Engineer: What is the target, and where is the site?

Analyst: It is a HEPN domain-containing protein from Methanobacteriaceae, possibly just one domain of it, and the site is mostly helical. All structures and binding effects here are computed, not measured.

Engineer: The target sequence is: MDEVTALFNKAKNKLKNSKVLYEHGGYGDSVTLSYYAMFLSAKTLLIKRKCKFGKTHQNLIKEFSRVYVHEDTFDYNIYKYLASTQYLREEVDYNPIDRIDERIAKQKINQAEKFIKESEKFI

The starting minibinder is: SMTMKDAKKLLKELAKALKNGDMKKVNRLIKKIIKALKEAEKEAGKSKEAEKLRKELLKILAFGLMNQGDDD

Analyst: The site comprises the target's helical Lys10, Lys14, Asn17, Val20, Leu21, His24, Asp29, Thr32 and Leu33, plus loop residues Gly25 and Gly26. Replacements are always in the binder, and each mutant is compared with the parent sequence, the best design so far.

Engineer: Does glutamate in place of Ile34, in helix 2, make a better binder? The starting design has no reliable pose to show contacts.

Analyst: Yes, a better one is predicted, and it becomes the parent sequence. Glu34 hydrogen-bonds to target His24, which isoleucine's side chain cannot do, and that probably helps settle the pose.

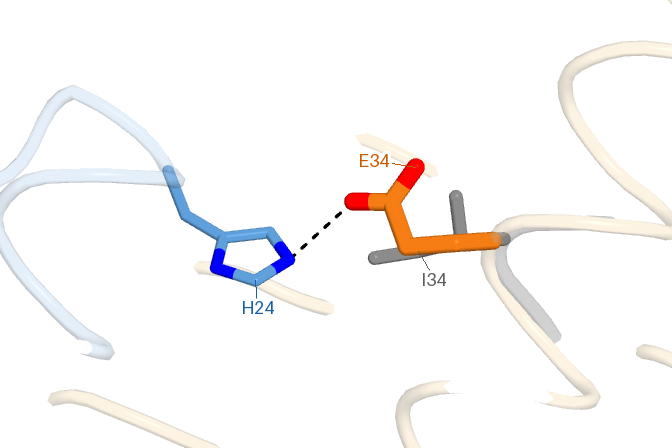
Glutamate in place of Ile34 beside target His24, with the old side chain gray, the new orange and target residues blue. In every panel, a dashed line is a polar contact in that particular model; the text counts only contacts that most of the models share.

Engineer: Gly45, also in helix 2, has no lasting target contact. Does proline in its place make the binder stickier?

Analyst: Yes, it is predicted to be stickier, and Pro45 is kept. It makes no contact either, so any explanation is indirect; proline may stiffen the helix's end.

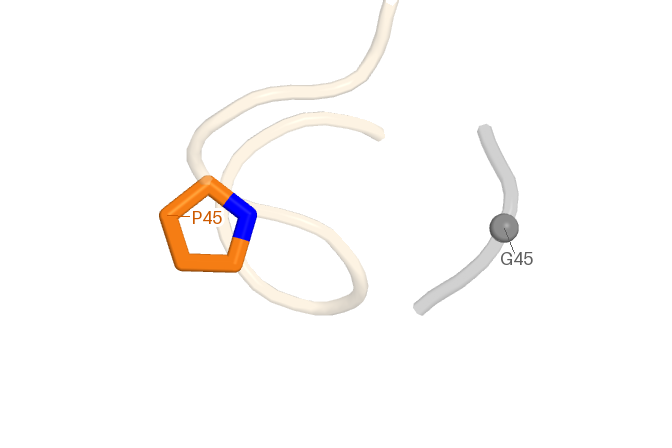
Proline in place of Gly45, with no target residue nearby.

Engineer: In helix 3, Leu58 rests against target His24, Gly25 and Gly26, and Leu65 against Asn17, Val20 and Leu21. The binder's loop residue Asp71 grazes target Lys10. With histidine, tryptophan and asparagine in their respective places, is the complex more or less stable?

Analyst: Far less stable, by prediction, with no reliable pose. Polar histidine or bulky tryptophan may disrupt the leucines' packing, but their effects cannot be separated.

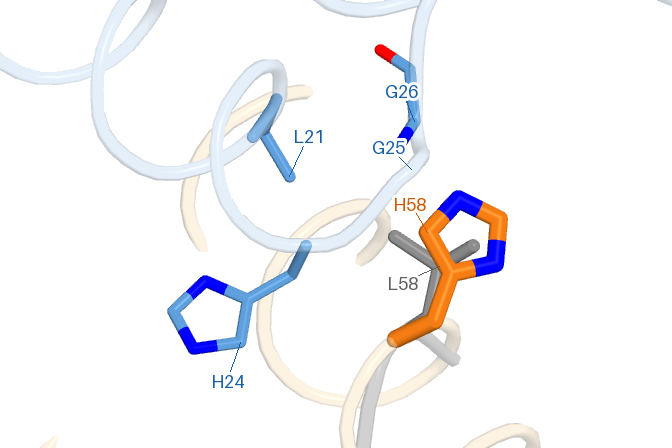
Histidine in place of Leu58, with target Leu21, His24, Gly25 and Gly26.

Engineer: Glu43, in helix 2, holds no target contact. Can a mutant with alanine in its place out-bind the parent sequence?

Analyst: No, the prediction is a tie, so Glu43 stays. Ala43 also makes no contact, and although Glu34 loses its packing against target His24, the replacement seems to matter little.

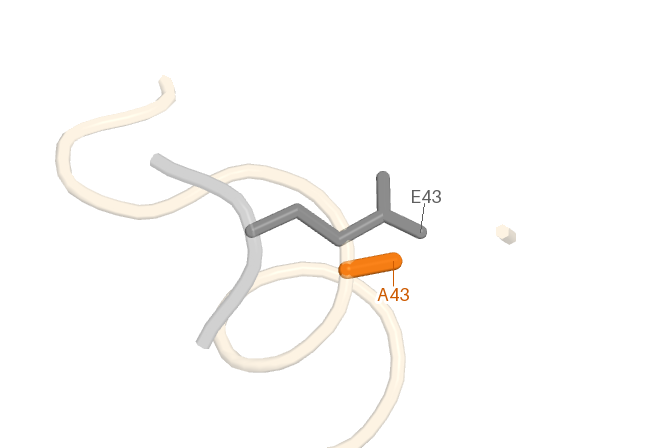
Alanine in place of Glu43, with no target residue nearby.

Engineer: Does binding improve with phenylalanine in place of Leu58, tryptophan in place of Asp71 and asparagine in place of Asp72? Leu58 meets target His24 and both glycines; the aspartates brush target Lys10 and Lys43, respectively.

Analyst: No, predicted binding declines sharply, leaving no dependable pose. A ring at 58 may crowd the target's loop, though losing two negative charges near lysines could also contribute.

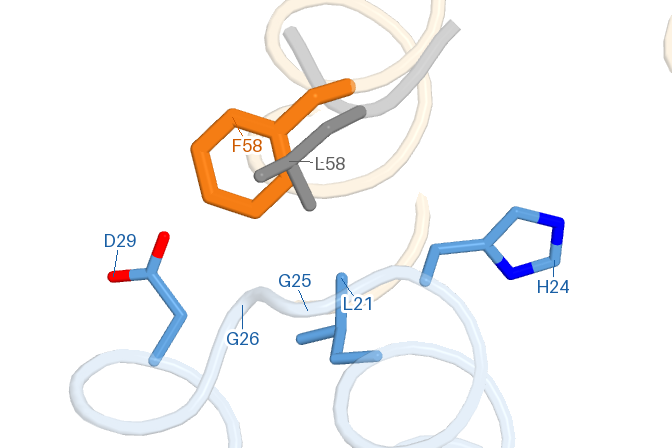
Phenylalanine in place of Leu58, with target Leu21, His24, Gly25, Gly26 and Asp29.

Engineer: Take Leu58, Leu65 and Asp71 again, with those same contacts. Do valine, phenylalanine and proline in their respective places make a better binder?

Analyst: No, it is predicted to be no different, and the parent sequence stands. Val58 keeps target His24 and Gly26. Phe65 keeps the leucine's partners, reaches target Leu33 and makes a backbone hydrogen bond with target Lys14, while Pro71 meets target Leu40. These gains may be offset by Glu34 leaving target His24.

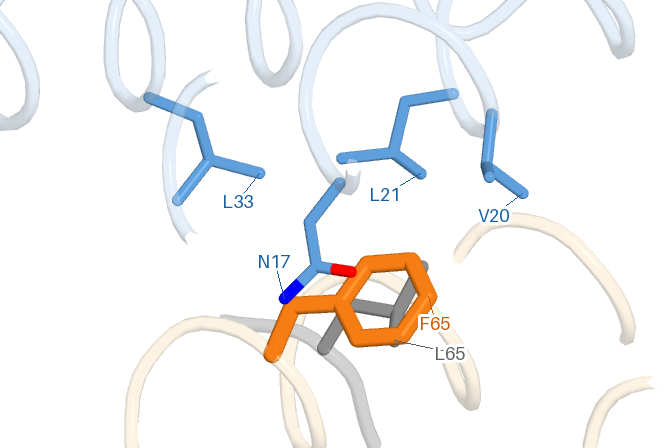
Phenylalanine in place of Leu65, with target Asn17, Val20, Leu21 and Leu33.

Engineer: Glu34 bonds to target His24, Leu61 lies against target Val20 and His24, and Ala62 skims target Leu21 and Asp29. Is the binder stickier with glutamine, valine and aspartate in their respective places?

Analyst: No, far less sticky in the prediction, with no trustworthy pose. Asp62 could repel target Asp29, valine has less reach and glutamine lacks the charge; any of these might be responsible.

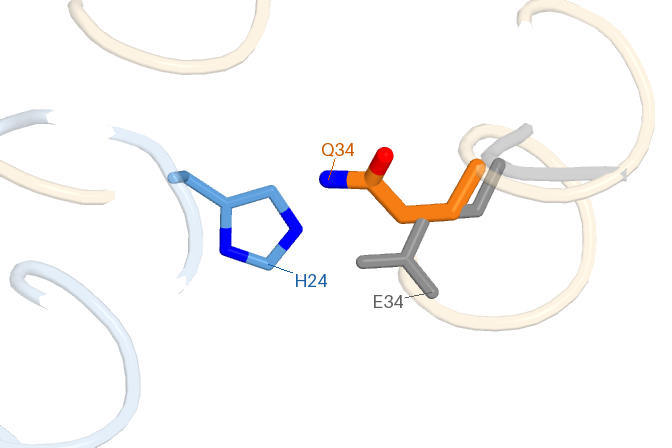
Glutamine in place of Glu34, with target His24.

Engineer: Is the complex more or less stable with glutamine in place of Met23, glutamate in place of Lys32 and glutamine in place of Leu57? Met23 grazes target Asn17, Lys32 has no steady partner, and Leu57 leans on target His24.

Analyst: It is predicted to be far more stable, and all three enter the parent sequence. None holds a target contact, but the binder's Leu37 and Lys38 now press against target His24, and Glu41 hydrogen-bonds to it, while Leu61 leaves target Val20. Helix 2 seems to seat better, though no single replacement can take the credit.

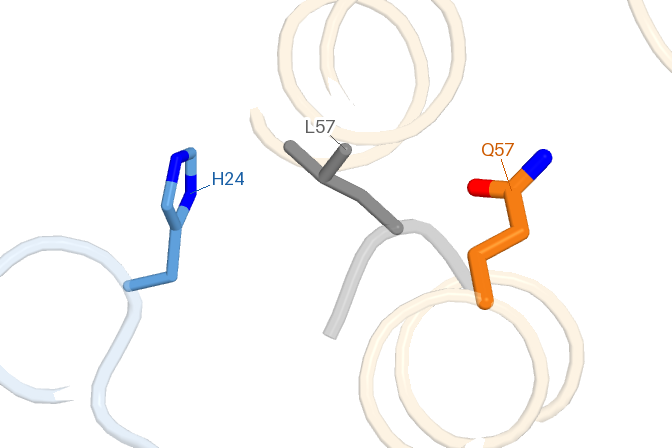
Glutamine in place of Leu57, with target His24.

Engineer: Glu51, in helix 3, has no steady target partner. Can aspartate in its place out-bind the parent sequence?

Analyst: No, it is predicted to fall far short. Asp51 has no partner either, yet Glu34, Leu37 and Lys38 lose contacts with target His24. Aspartate suits helices less well, which might shift the binder's shape.

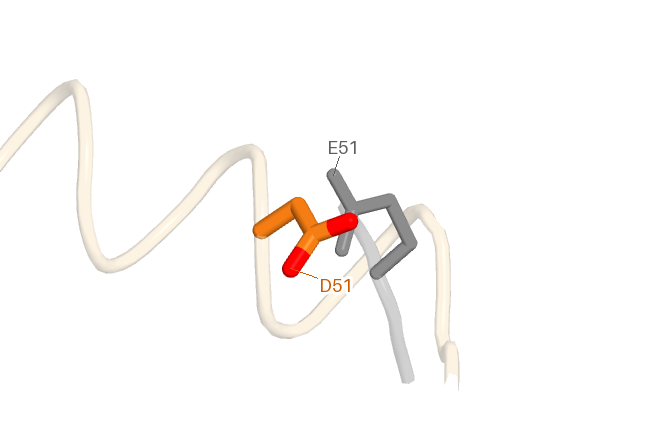
Aspartate in place of Glu51, with no target residue nearby.

Engineer: Lys38 lies against target His24. Does arginine in its place improve binding?

Analyst: No, computed binding drops steeply. Arg38 loses target His24, as do Leu37 and Glu41, and Glu34's hydrogen bond goes. New contacts, including Gln57 with that histidine, do not compensate. The charge is unchanged, so arginine's broader tip may be the difficulty.

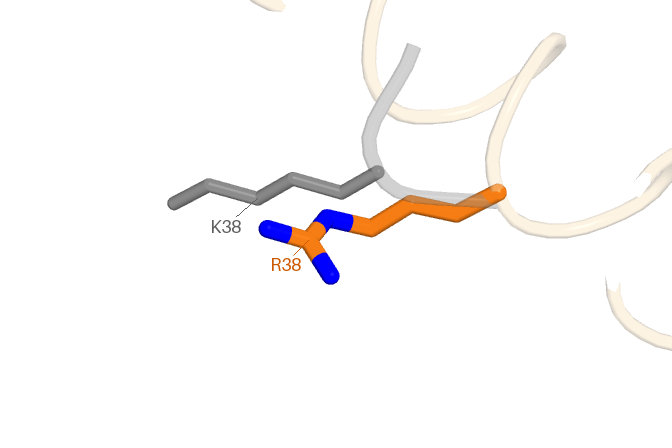
Arginine in place of Lys38, with no target residue nearby.

Engineer: Phe63, in helix 3, keeps no target contact. Does lysine in its place make a better binder?

Analyst: No, a worse one is predicted. Lys63 makes no contact, and although Leu61 and Met66 gain some, Glu34, Leu37 and Lys38 lose contacts with target His24. Phenylalanine may support the binder's own packing.

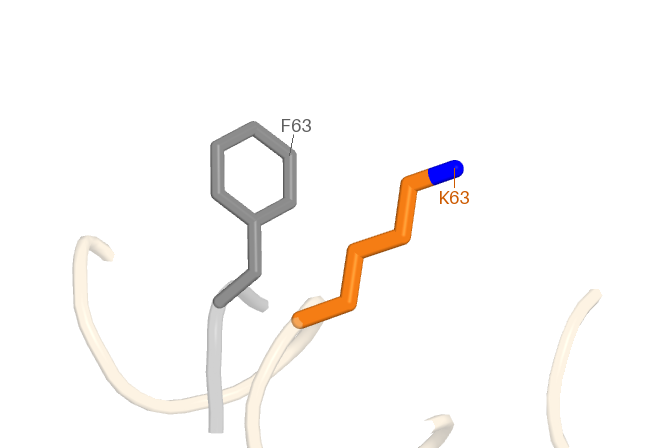
Lysine in place of Phe63, with no target residue nearby.

Engineer: Is the binder stickier with methionine in place of Leu29, arginine in place of Lys38 and aspartate in place of Glu51? Only Lys38 steadily touches the target, at His24.

Analyst: No, it is predicted to be much less sticky. No new residue holds a contact, and helix 2 again loosens from target His24. Arg38 and Asp51 each did similar harm alone, so Met29 need not be at fault.

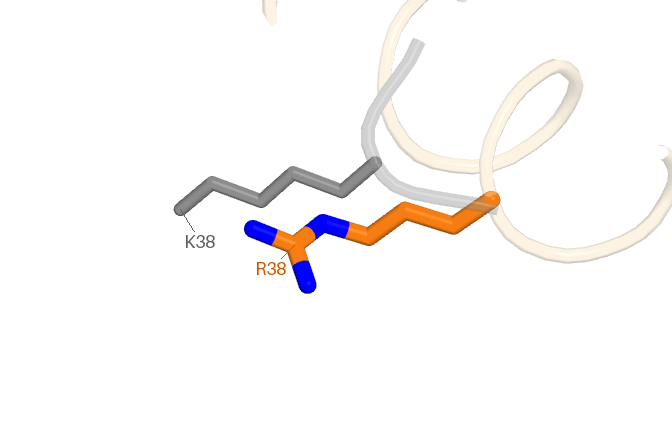
Arginine in place of Lys38 in this combined mutant, with no target residue nearby.

Engineer: Leu37 and Glu41 contact target His24. Met66 lies on target Asp29, Thr32 and Leu33, with a backbone hydrogen bond to target Lys14. With valine in place of both Leu37 and Glu41, and phenylalanine in place of Met66, is the complex more or less stable?

Analyst: Much less stable, as modelled, with no reliable pose. Valine's side chain is short and cannot hydrogen-bond, and phenylalanine is less adaptable than methionine, so several causes are plausible.

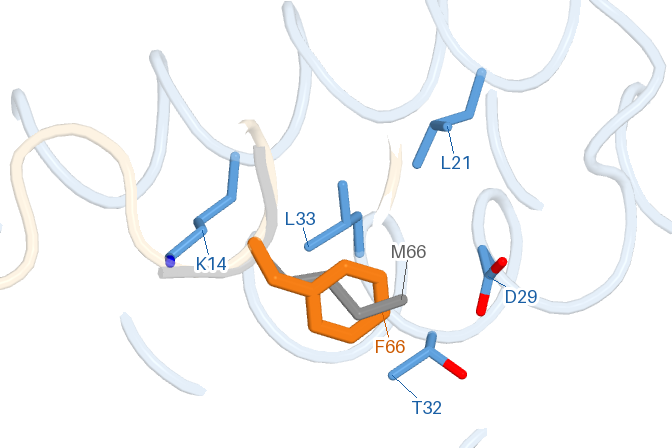
Phenylalanine in place of Met66, with target Lys14, Leu21, Asp29, Thr32 and Leu33.

Engineer: Glu39, in helix 2, has no lasting target contact. Can lysine in its place out-bind the parent sequence?

Analyst: No, it falls far short in the prediction. Lys39 makes no contact. Helix 3 gains some, but Glu34, Leu37 and Lys38 lose contacts with target His24. Reversing the charge may unsettle helix 2.

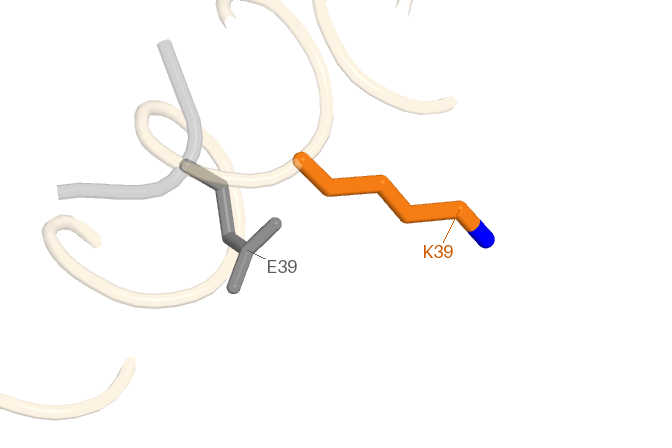
Lysine in place of Glu39, with no target residue nearby.

Engineer: Does binding improve with threonine in place of Leu65, tyrosine in place of Asp70 and leucine in place of Asp71? Leu65 covers target Asn17, Val20 and Leu21, with a backbone hydrogen bond to Asn17. Asp70 brushes target Lys10, and Asp71 now has no steady partner.

Analyst: No, predicted binding declines greatly. Thr65 keeps only its packing against target Asn17, and neither loop residue holds a contact. Uncovering the hydrophobic pair is a likely cost, though the loop replacements may contribute.

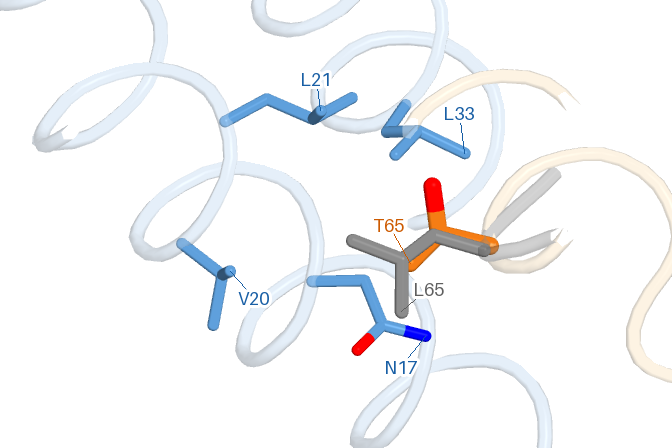
Threonine in place of Leu65, with target Asn17, Val20, Leu21 and Leu33.

Engineer: Do isoleucine in place of Glu41, valine in place of Leu61 and glutamate in place of Asp71 make a better binder? Glu41 bonds to target His24, Leu61 now rests on target Leu21 and His24, and Asp71 has no partner.

Analyst: No, a far worse one is predicted, without a dependable pose. Losing a hydrogen-bonding group and shortening Leu61 may both weaken the hold on that histidine.

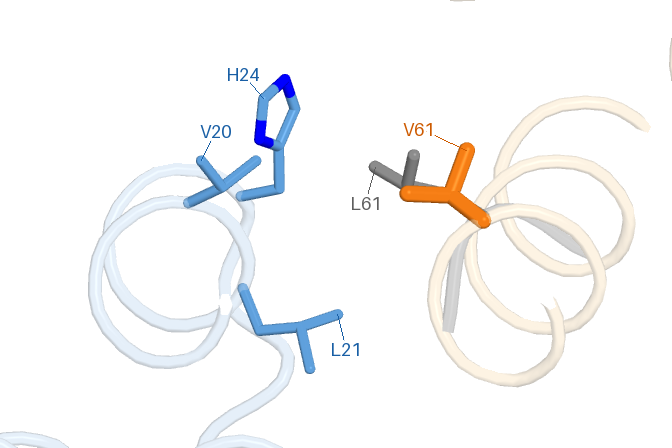
Valine in place of Leu61, with target Val20, Leu21 and His24.

Engineer: Does threonine alone in place of Glu41, which hydrogen-bonds to target His24, make the binder stickier?

Analyst: No, it is expected to be far less sticky. Thr41 makes no contact, and Glu34, Leu37 and Lys38 lose contacts with target His24, although Gln57 bonds to it instead. Threonine is probably too short, and it lacks the charge.

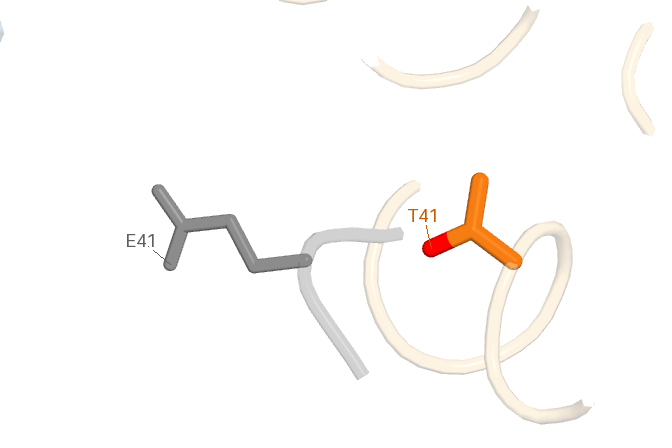
Threonine in place of Glu41, with no target residue nearby.

Engineer: With tyrosine in place of Glu41, that same partner of target His24, is the complex more or less stable?

Analyst: Far less stable, the prediction says. Tyr41 holds no contact despite its length and hydroxyl, suggesting that glutamate's flexible, charged side chain matters, beyond reach alone.

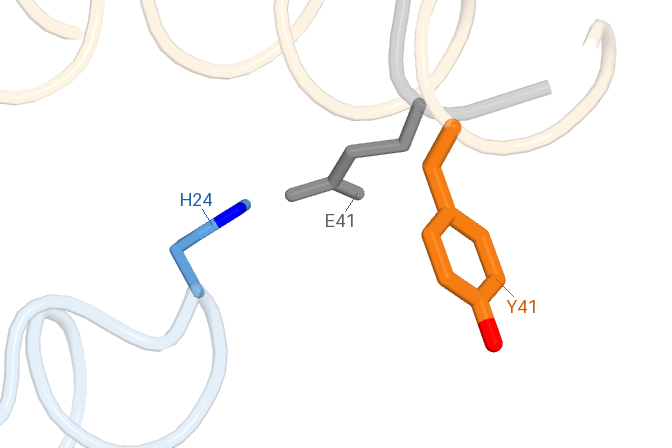
Tyrosine in place of Glu41, with target His24.

Engineer: Which design is best overall?

Analyst: The one carrying Gln23, Glu32, Glu34, Pro45 and Gln57. It is predicted to bind far better than the start, with a confidently modelled interface.

Its sequence is: SMTMKDAKKLLKELAKALKNGDQKKVNRLIKEIEKALKEAEKEAPKSKEAEKLRKEQLKILAFGLMNQGDDD

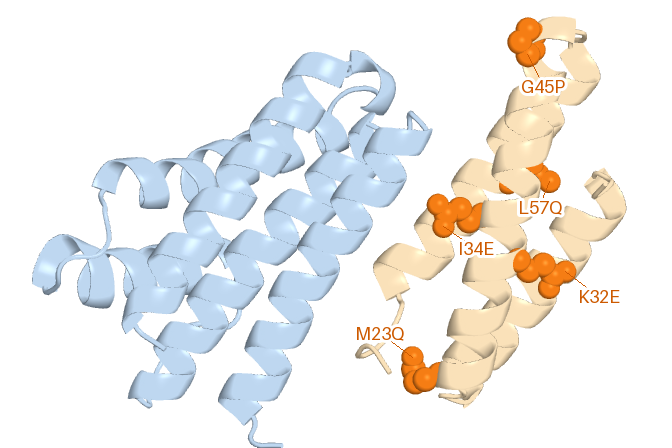
The final complex, with the target pale blue, the binder pale orange and side chains that differ from the start as orange spheres.

Engineer: What does this target want from a binder?

Analyst: The predictions favor surrounding target His24, with hydrogen bonds from Glu34 and Glu41 and packing from Leu37, Lys38, Leu58 and Leu61. They also favor hydrophobic side chains along helix 3: small Ala62 against target Leu21 and Asp29, Leu65 over target Val20 and Leu21, and Met66 against target Asp29, Thr32 and Leu33. The binder's Gln68 adds a hydrogen bond to target Asn17.

They disfavor arginine at binder position 38 and every tested substitute for Glu41. Rings at 58, valine at 61, and threonine or tryptophan at 65 are suspect, though seen only in combinations. The predictions also favor keeping Glu39, Glu51 and Phe63, which make no steady target contact but appear to support the hold on target His24.